The target is a BioF2-like acetyltransferase domain-containing protein from Bacteroidales: MSCRRLRAENLGAECSRMCLFGPIVGRRNSILRWNKMWTFNICNDWNTISSPQYVAWWKNLLDTSLTSHVFYHPTLVKAWIETYSPLRNMTPFFISGVDADSGNEVFFPMIVWRRNWKHIWLKIALPVGFSDYDYHDPIFRVMPSDVGLFWNELVSLLKTYDFDKVIIDGIKEHLVYKDENWHRNEPCPYLNLSNIQNEDQLLMFFKSSLRGDIRRQIRRMNEIGEVSLKEYSFFDEAKITFQKFIQEHSLRWPHAYKAPYFHQNMLVEGLNSIVHFSSLNIGRVAVAWHLGFEYDGVYYYYMPAGDHSYSNLSPTKIHLYFLIRRAIEKGYKIFDHLRGEENYKQGFSNGLDYVNSLTINNQSLGSEIKNGIEKIISKLR

The starting design is a 65-residue minibinder: MRFRRGDHLSFEESLSLSEEDLYDFLLFTDPSEDEAEDYLWVYFKNRGHSFREIRRIVFSFFLSF

Backbone model:
């Protein structure tokens, strides 16, 4: 039994119930300030989290929620945890919750990372996938009526733990309460496809210079060989070209990877489900690749790479065009360019969202001592 | 390498380092964990890396310990 239910509000909840029906009695009028809505449960055990029973509840919540996103799909969460947990002391801290008034449910998978820096160990709580995935919105069964209260109660719970830091990043604008505690981060461009129903409408959506460039580059490619989008259905089919994809992607920052099997694990686990791997081919030659995701009518543009020897043909840009056309043909509602305002995204989007972050530095004596020791060691080195 | 305890570079000065020299600076001198993260973010942001790429670089750097 490794999962523990935590009820940080137990005494407050009992007190709140007693105060609901009475006049103000000798104490402050705390009814307006004592709105205990959420009961949280924490599961730390990966065997329990990955059990069929837990995954069935998790998947049902994900599939029925308006706040869902692909990054909290069990396939991606499993790929991330099983890749990185063996490399470091990272333990699950999976939060589930029930709102006592409405019966609403929430799922917010976090981890605790025991990070060492020059002999100082810190306990840092972060959302699962913080290093690789773009969105970390909690999954609510229905949109909460008071999202600020949810965060206030969750933050209060998290402060009862001996974390040195809690870093919650990647929270979309509609799930934050605007105050000084939330920091707005980078934009998230997307293409709403509701008014773009075929290729002709897609081409007319583009500015004339982009439309002309797309047509010109496709013609130049066709002079070499037939241009096509190739989609891969299983890993054995993709294996050789996937190695080339990783090789080309790594050319931009060859020292960044410490877990090279992470994306391979995604393909092995997720092809023919929510993981999509494709190449743009000229004849039989792949000149661009993309590893992305598709879930609930949304296509996620995650990891493109181009063959550097074909860079004069803009192969990743043309591949992106083919992927958007495919998303239209499949009836998707959103093509999501994810976090960042890279120049190419501007011509391929008609909407903009933002992600936000919240950081909690623990004020416990233990955390203050660790921080003071780190500063002393830094000065002595 | 050429870095030792007590050496200091401003963020602007660090931008001229090779990636290998940046890592050597962070490992062999005295930045705090937060300072090391800041050097990494400034350096790779200046080289035009996306937010996602920098998060991965920072995670991978600290994962090595």
């Amino acid at each position: 039994m490794s999962c523990r239910r935590l009820r940080a509000e137990n005494l407050g909840a009992e007190c709140s119930r007693m105060c609901l029906f009475g006049p103000i009695v000798g104490r402050r009028n705390s009814i307006l300030r004592w709105n205990k809505m959420w009961t949280f449960n924490i599961c730390n055990d990966w065997n329990t989290i990955s059990s069929p029973q837990y995954v069935a509840w998790w998947k049902n919540l994900l599939d029925t929620s308006l706040t869902s996103h692909v990054f909290y799909h069990p396939t991606l969460v499993k790929a991330w945890i099983e890749t990185y947990s063996p490399l470091r002391n990272m333990t699950p801290f999976f939060i589930s919750g029930v709102d006592a008034d409405s019966g609403n449910e929430v799922f917010f998978p976090m981890i605790v990372w025991r990070r060492n820096w020059k002999h100082i160990w810190l306990k840092i709580a972060l959302p699962v996938g913080f290093s690789d995935y773009d969105y970390h919105d909690p999954i609510f069964r229905v949109m909460p009526s008071d999202v600020g209260l949810f965060w206030n109660e969750l933050v209060s719970l998290l402060k009862t733990y001996d974390f040195d830091k809690v870093i919650i990043d990647g929270i979309k604008e509609h799930l934050v309460y605007k105050d000084e505690n939330w920091h707005r981060n980078e934009p998230c461009p997307y293409l709403n496809l509701s008014n773009i129903q075929n290729e002709d409408q897609l081409l007319m959506f583009f500015k004339s210079s982009l439309r002309g460039d797309i047509r010109r580059q496709i013609r130049r490619m066709n002079e070499i060989g037939e241009v096509s989008l190739k989609e891969y259905s299983f890993f054995d089919e993709a294996k050789i070209t996937f190695q080339k994809f990783i090789q080309e992607h790594s050319l931009r920052w060859p020292h960044a990877y410490k877990a090279p099997y992470f994306h391979q694990n995604m393909l092995v686990e997720g092809l023919n489900s929510i993981v999509h791997f494709s190449s743009l081919n000229i004849g039989r030659v792949a000149v661009a690749w993309h590893l992305g995701f598709e879930y609930d009518g949304v296509y996620y543009y995650y990891m493109p790479a181009g063959d550097h020897s074909y860079s004069n043909l803009s192969p990743t840009k043309i591949h992106l065009y083919f992927l958007i056309r495919r998303a239209i043909e499949k009836g998707y509602k959103i093509f999501d360019h994810l976090r960042g305002e890279e120049n190419y995204k501007q011509g391929f989007s008609n909407g903009l969202d933002y992600v936000n972050s919240l950081t909690i530095n623990n004020q416990s004596l233990g955390s203050e001592i660790k921080n003071g020791i780190e500063k002393i060691i830094s000065k002595l080195r | 390498m050429r870095f030792r305890r007590g050496d200091h570079l401003s963020f602007e000065e660090s931008l001229s380092l090779s990636e290998e020299d940046l890592y050597d600076f962070l490992l062999f001198t005295d930045p705090s964990e937060d300072e090391a993260e800041d050097y990494l973010w400034v350096y790779f942001k200046n080289r035009g890396h996306s937010f996602r790429e920098i998060r991965r670089i920072v995670f991978s750097f600290f994962l090595s310990f």

The site consists largely of loops. The binder's fourth helix lies across the target's acidic Asp132 and Asp134, a hydrophobic patch around Trp113 and Phe130, and the loop from Trp253 to Lys258. Its third helix meets target Arg115, Trp117 and Lys165.

All structures and binding effects here are computed, not measured. Each variant is built from, and compared with, the best design so far, called the reference.

If the binder takes on glutamate 33 to tyrosine and phenylalanine 62 to valine, its predicted engagement is impaired. In the reference, both residues rest against target Arg115 and Trp117, and Glu33 forms a salt bridge with that arginine. The variant cannot be placed reliably, so the lost charge and the lost ring are only suspects. Neither replacement is kept.

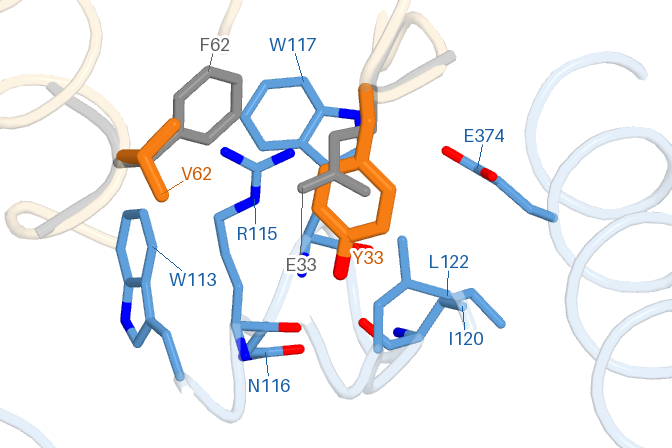
Glutamate 33 to tyrosine and phenylalanine 62 to valine, overlaid on the earlier pose near target Trp113, Arg115 and Trp117, with old side chains gray, new ones orange and target residues blue. Only one of the repeated predictions is pictured each time, with dashes for its possible hydrogen bonds; the text follows the consensus of the predictions, so the two can differ.

Computationally, the binder carrying glutamate 19 to proline and leucine 27 to threonine, both in helix 2, binds better than the reference. Position 19 loses steady contact with target His255, but position 27, which only grazed the target before, now hydrogen-bonds through its backbone to target Lys118. Binder Arg55 also gains contacts with target Ser131 and Asp132. These gains may outweigh the loss, and both replacements carry forward.

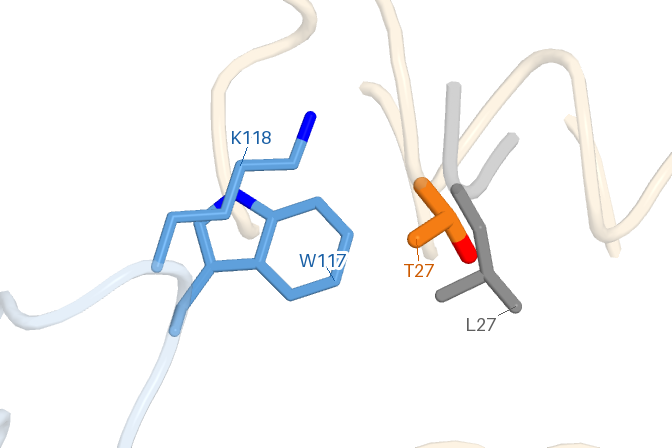
Leucine 27 to threonine, beside target Trp117 and Lys118.

With proline 31 to aspartate and phenylalanine 59 to methionine, modelled binding is far weaker. The backbone of Pro31, in a loop, bonds to target Trp117, while Phe59 nestles among target Tyr84, Met90, Trp113 and Phe130. A flexible methionine may fill that aromatic pocket poorly, though no dependable pose emerges to show it. The reference stands.

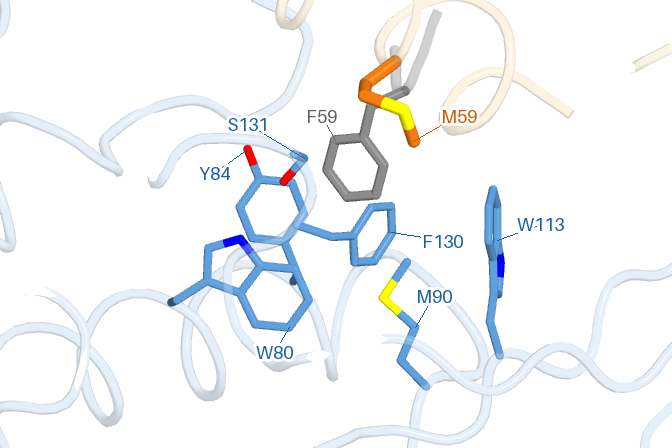
Phenylalanine 59 to methionine, among target Tyr84, Met90, Trp113 and Phe130.

Given serine 50 to proline, binding is expected to improve. In the loop before helix 4, the serine touches target Glu342, and the proline reaches target Trp253 as well. Nearby, binder Phe51 gains a backbone hydrogen bond to Glu342, and binder Glu53 trades a salt bridge with target Arg252 for a hydrogen bond to target His249. Proline packs well against aromatic rings and may also steady the start of the helix. This becomes the reference.

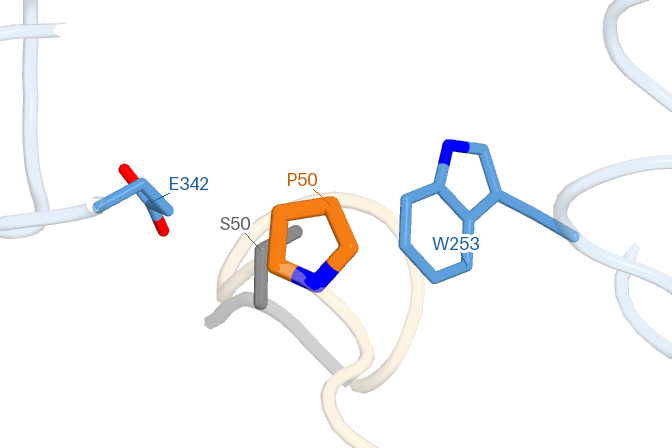
Serine 50 to proline, beside target Trp253 and Glu342.

If the binder adopts phenylalanine 44 to histidine and serine 60 to aspartate, engagement is predicted to suffer. Asp60, in helix 4, keeps the serine's contact with target Lys258 and adds a hydrogen bond to target His255. However, position 44 in helix 3 lets go of His255, and binder Phe51 and Glu53 lose their recently gained bonds. The new polar contact apparently fails to compensate, and the pair is dropped.

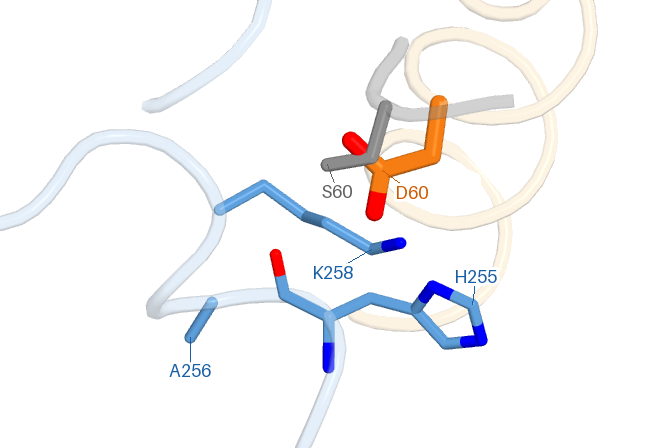
Serine 60 to aspartate, near target His255, Ala256 and Lys258.

Computationally, the binder carrying aspartate 34 to leucine and arginine 56 to lysine compares very unfavorably with the reference. Asp34, in helix 3, forms a salt bridge with target Lys165. Arg56, in helix 4, pairs with target Asp132 and hydrogen-bonds to target His263 and Tyr302. Leucine has no charge, and lysine lacks arginine's broad bonding head, so either could explain why no convincing pose is found. Both are set aside.

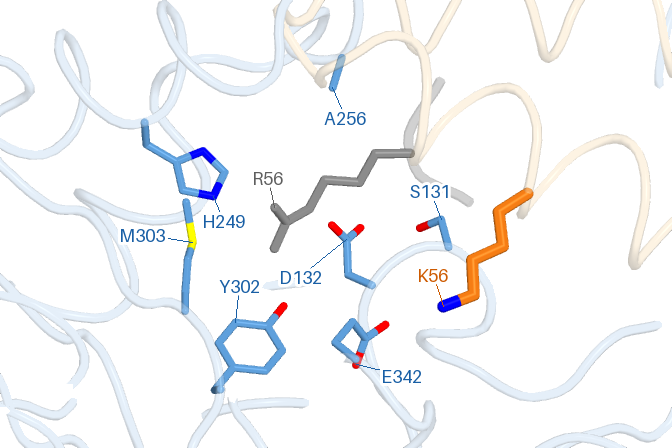
Arginine 56 to lysine, overlaid on the earlier pose near target Asp132, Ala256 and Tyr302.

In the variant with arginine 5 to lysine, histidine 49 to tyrosine and isoleucine 57 to valine, predicted binding is stronger. Lys5, in a loop, touches more of the target's C-terminal end than the arginine does. Tyr49, also in a loop, keeps the contact with target Trp253 and adds a hydrogen bond to the backbone of target Pro254. Val57, like the isoleucine, leans on target His255 and Ala256. The credit cannot be divided, and all three carry forward.

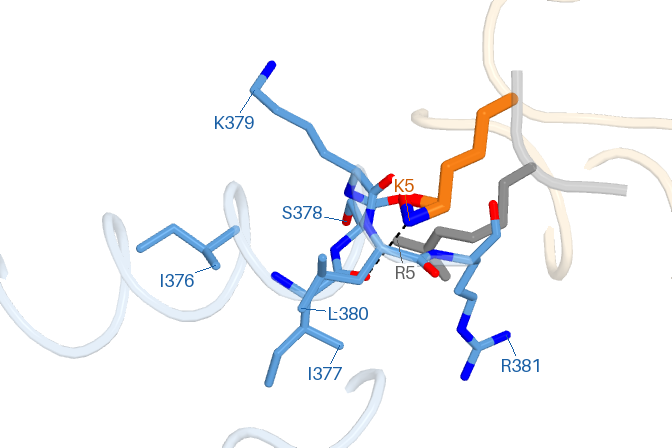
Arginine 5 to lysine, alongside target Ile376 through Arg381.

Given arginine 55 to asparagine and arginine 56 to leucine, expected binding is greatly diminished. These helix 4 arginines form salt bridges with target Asp134 and Asp132 respectively, and Arg55 also bonds to the backbone of that loop. The variant has no trustworthy pose, plausibly because it withdraws both charges from an acidic surface. The reference is unchanged.

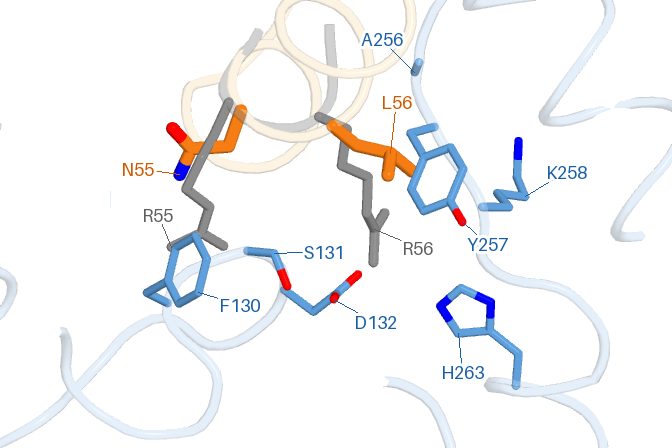
Arginine 55 to asparagine and arginine 56 to leucine, overlaid on the earlier pose near target Ser131, Asp132 and Tyr257.

If the binder takes on glutamate 53 to methionine and phenylalanine 59 to isoleucine, both in helix 4, predicted engagement is severely impaired. Met53 still touches target His249 but loses the hydrogen bond. Ile59 keeps target Trp113 and Phe130 but no longer reaches Tyr84, Met90 or Tyr257. The pose shifts too, perhaps because the helix is less firmly anchored. Neither replacement stays.

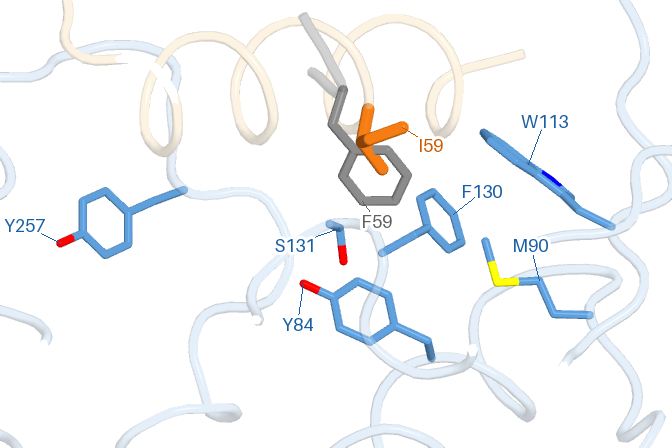
Phenylalanine 59 to isoleucine, among target Tyr84, Met90, Trp113, Phe130 and Tyr257.

Computationally, the binder carrying phenylalanine 44 to glutamine and tyrosine 49 to leucine binds far worse than the reference. The original rings lie against target His255 and Trp253, and leucine cannot reproduce the tyrosine's bond to target Pro254. This target loop may prefer aromatic partners, although the variant's placement is too uncertain to tell. Both rings are retained.

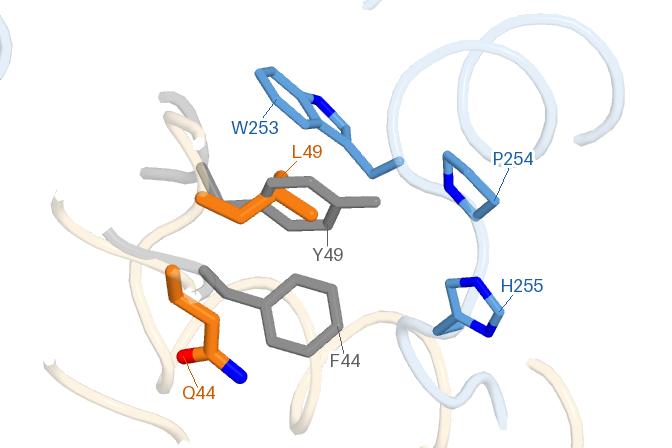
Phenylalanine 44 to glutamine and tyrosine 49 to leucine, overlaid on the earlier pose beside target Trp253, Pro254 and His255.

With arginine 52 to valine and leucine 63 to tryptophan, modelled binding is much weaker. Early in helix 4, Arg52 pairs with target Asp134 and bonds to the backbone of target Tyr302. At the other end, Leu63 sits against target Arg88 and Tyr257. Lost charge or added bulk could be responsible, with no reliable pose to distinguish them. The variant is discarded.

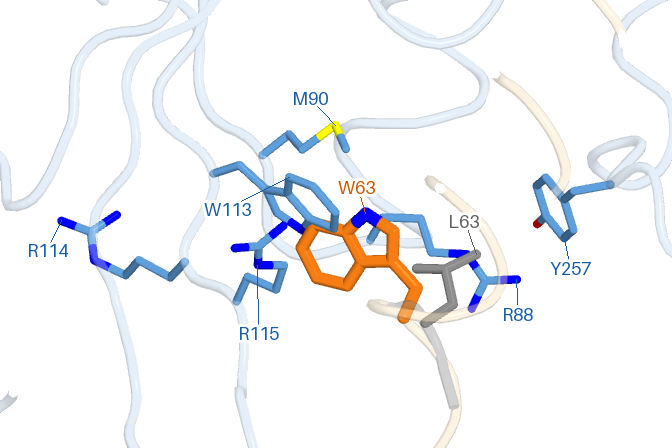
Leucine 63 to tryptophan, overlaid on the earlier pose near target Arg88, Trp113 and Tyr257.

Given proline 31 to alanine and arginine 56 to tryptophan, binding is expected to improve. Ala31 makes a backbone hydrogen bond to target Lys118, which the proline only brushes. Trp56 gives up the salt bridge with target Asp132 but hydrogen-bonds to it and to the backbone of target Ser131, while packing widely against target His249, Tyr257, His263 and Met303. A large ring with a hydrogen-bond donor may more than make up for the charge. Both replacements join the reference.

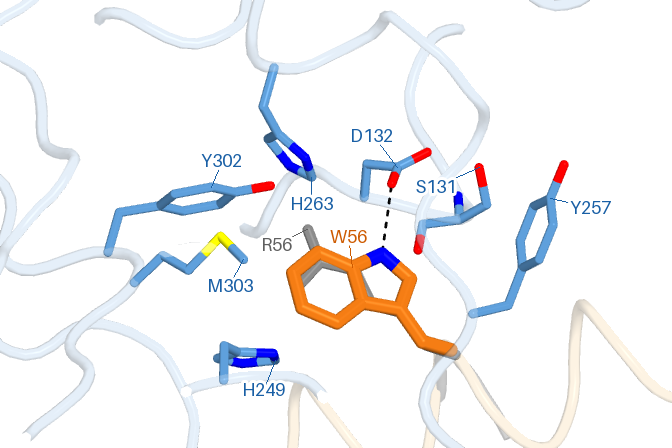
Arginine 56 to tryptophan, among target Asp132, His249, Tyr257, His263 and Met303.

If the binder adopts tyrosine 23 to glutamate and tryptophan 56 to arginine, engagement is predicted to weaken. Position 23, in helix 2, loses its hydrogen bond to target His255. Arg56 recovers the salt bridge with target Asp132 but packs less extensively. This fits a preference for tryptophan without isolating it, and the reference holds.

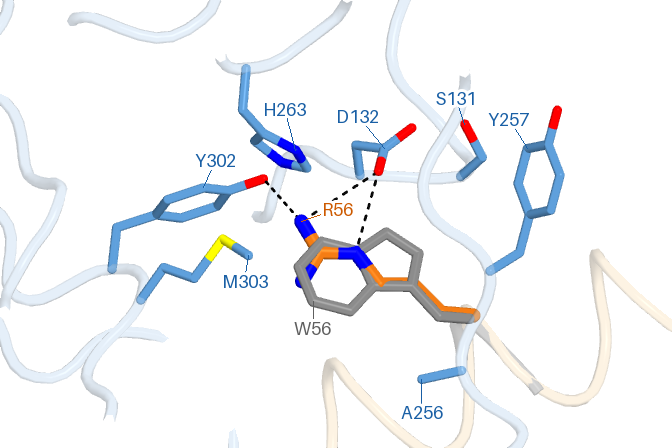
Tryptophan 56 to arginine, near target Asp132, Tyr257, His263 and Tyr302.

The best design overall, predicted to bind far better than the start, carries Lys5, Pro19, Thr27, Ala31, Tyr49, Pro50, Trp56 and Val57: MRFRKGDHLSFEESLSLSPEDLYDFLTFTDASEDEAEDYLWVYFKNRGYPFREIRWVVFSFFLSF

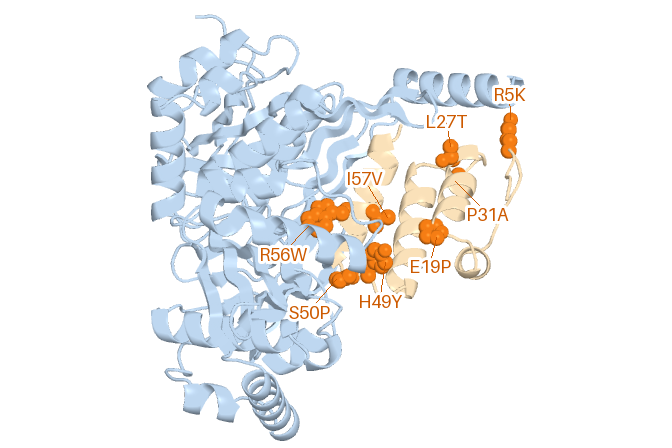
The whole final complex, with the target pale blue, the binder pale orange and side chains that differ from the start as orange spheres.

For this target, the predictions favor an interface carried by the binder's fourth helix: arginines at 52 and 55 facing the acidic loop, a hydrogen-bond acceptor at 53, tryptophan at 56, and phenylalanine at 59 in the hydrophobic pocket. Against target Trp253 and His255, they favor aromatic binder residues at 44 and 49, and proline at 50, the only replacement tested alone. Acidic binder residues at 33 and 34 complement target Arg115 and Lys165, while the binder's backbone holds target Lys118.

The predictions argue against removing those charges, shrinking the rings at 59 and 62, enlarging position 63, or putting lysine or leucine at 56. Each warning comes from paired replacements, so the blame on any single position remains an inference.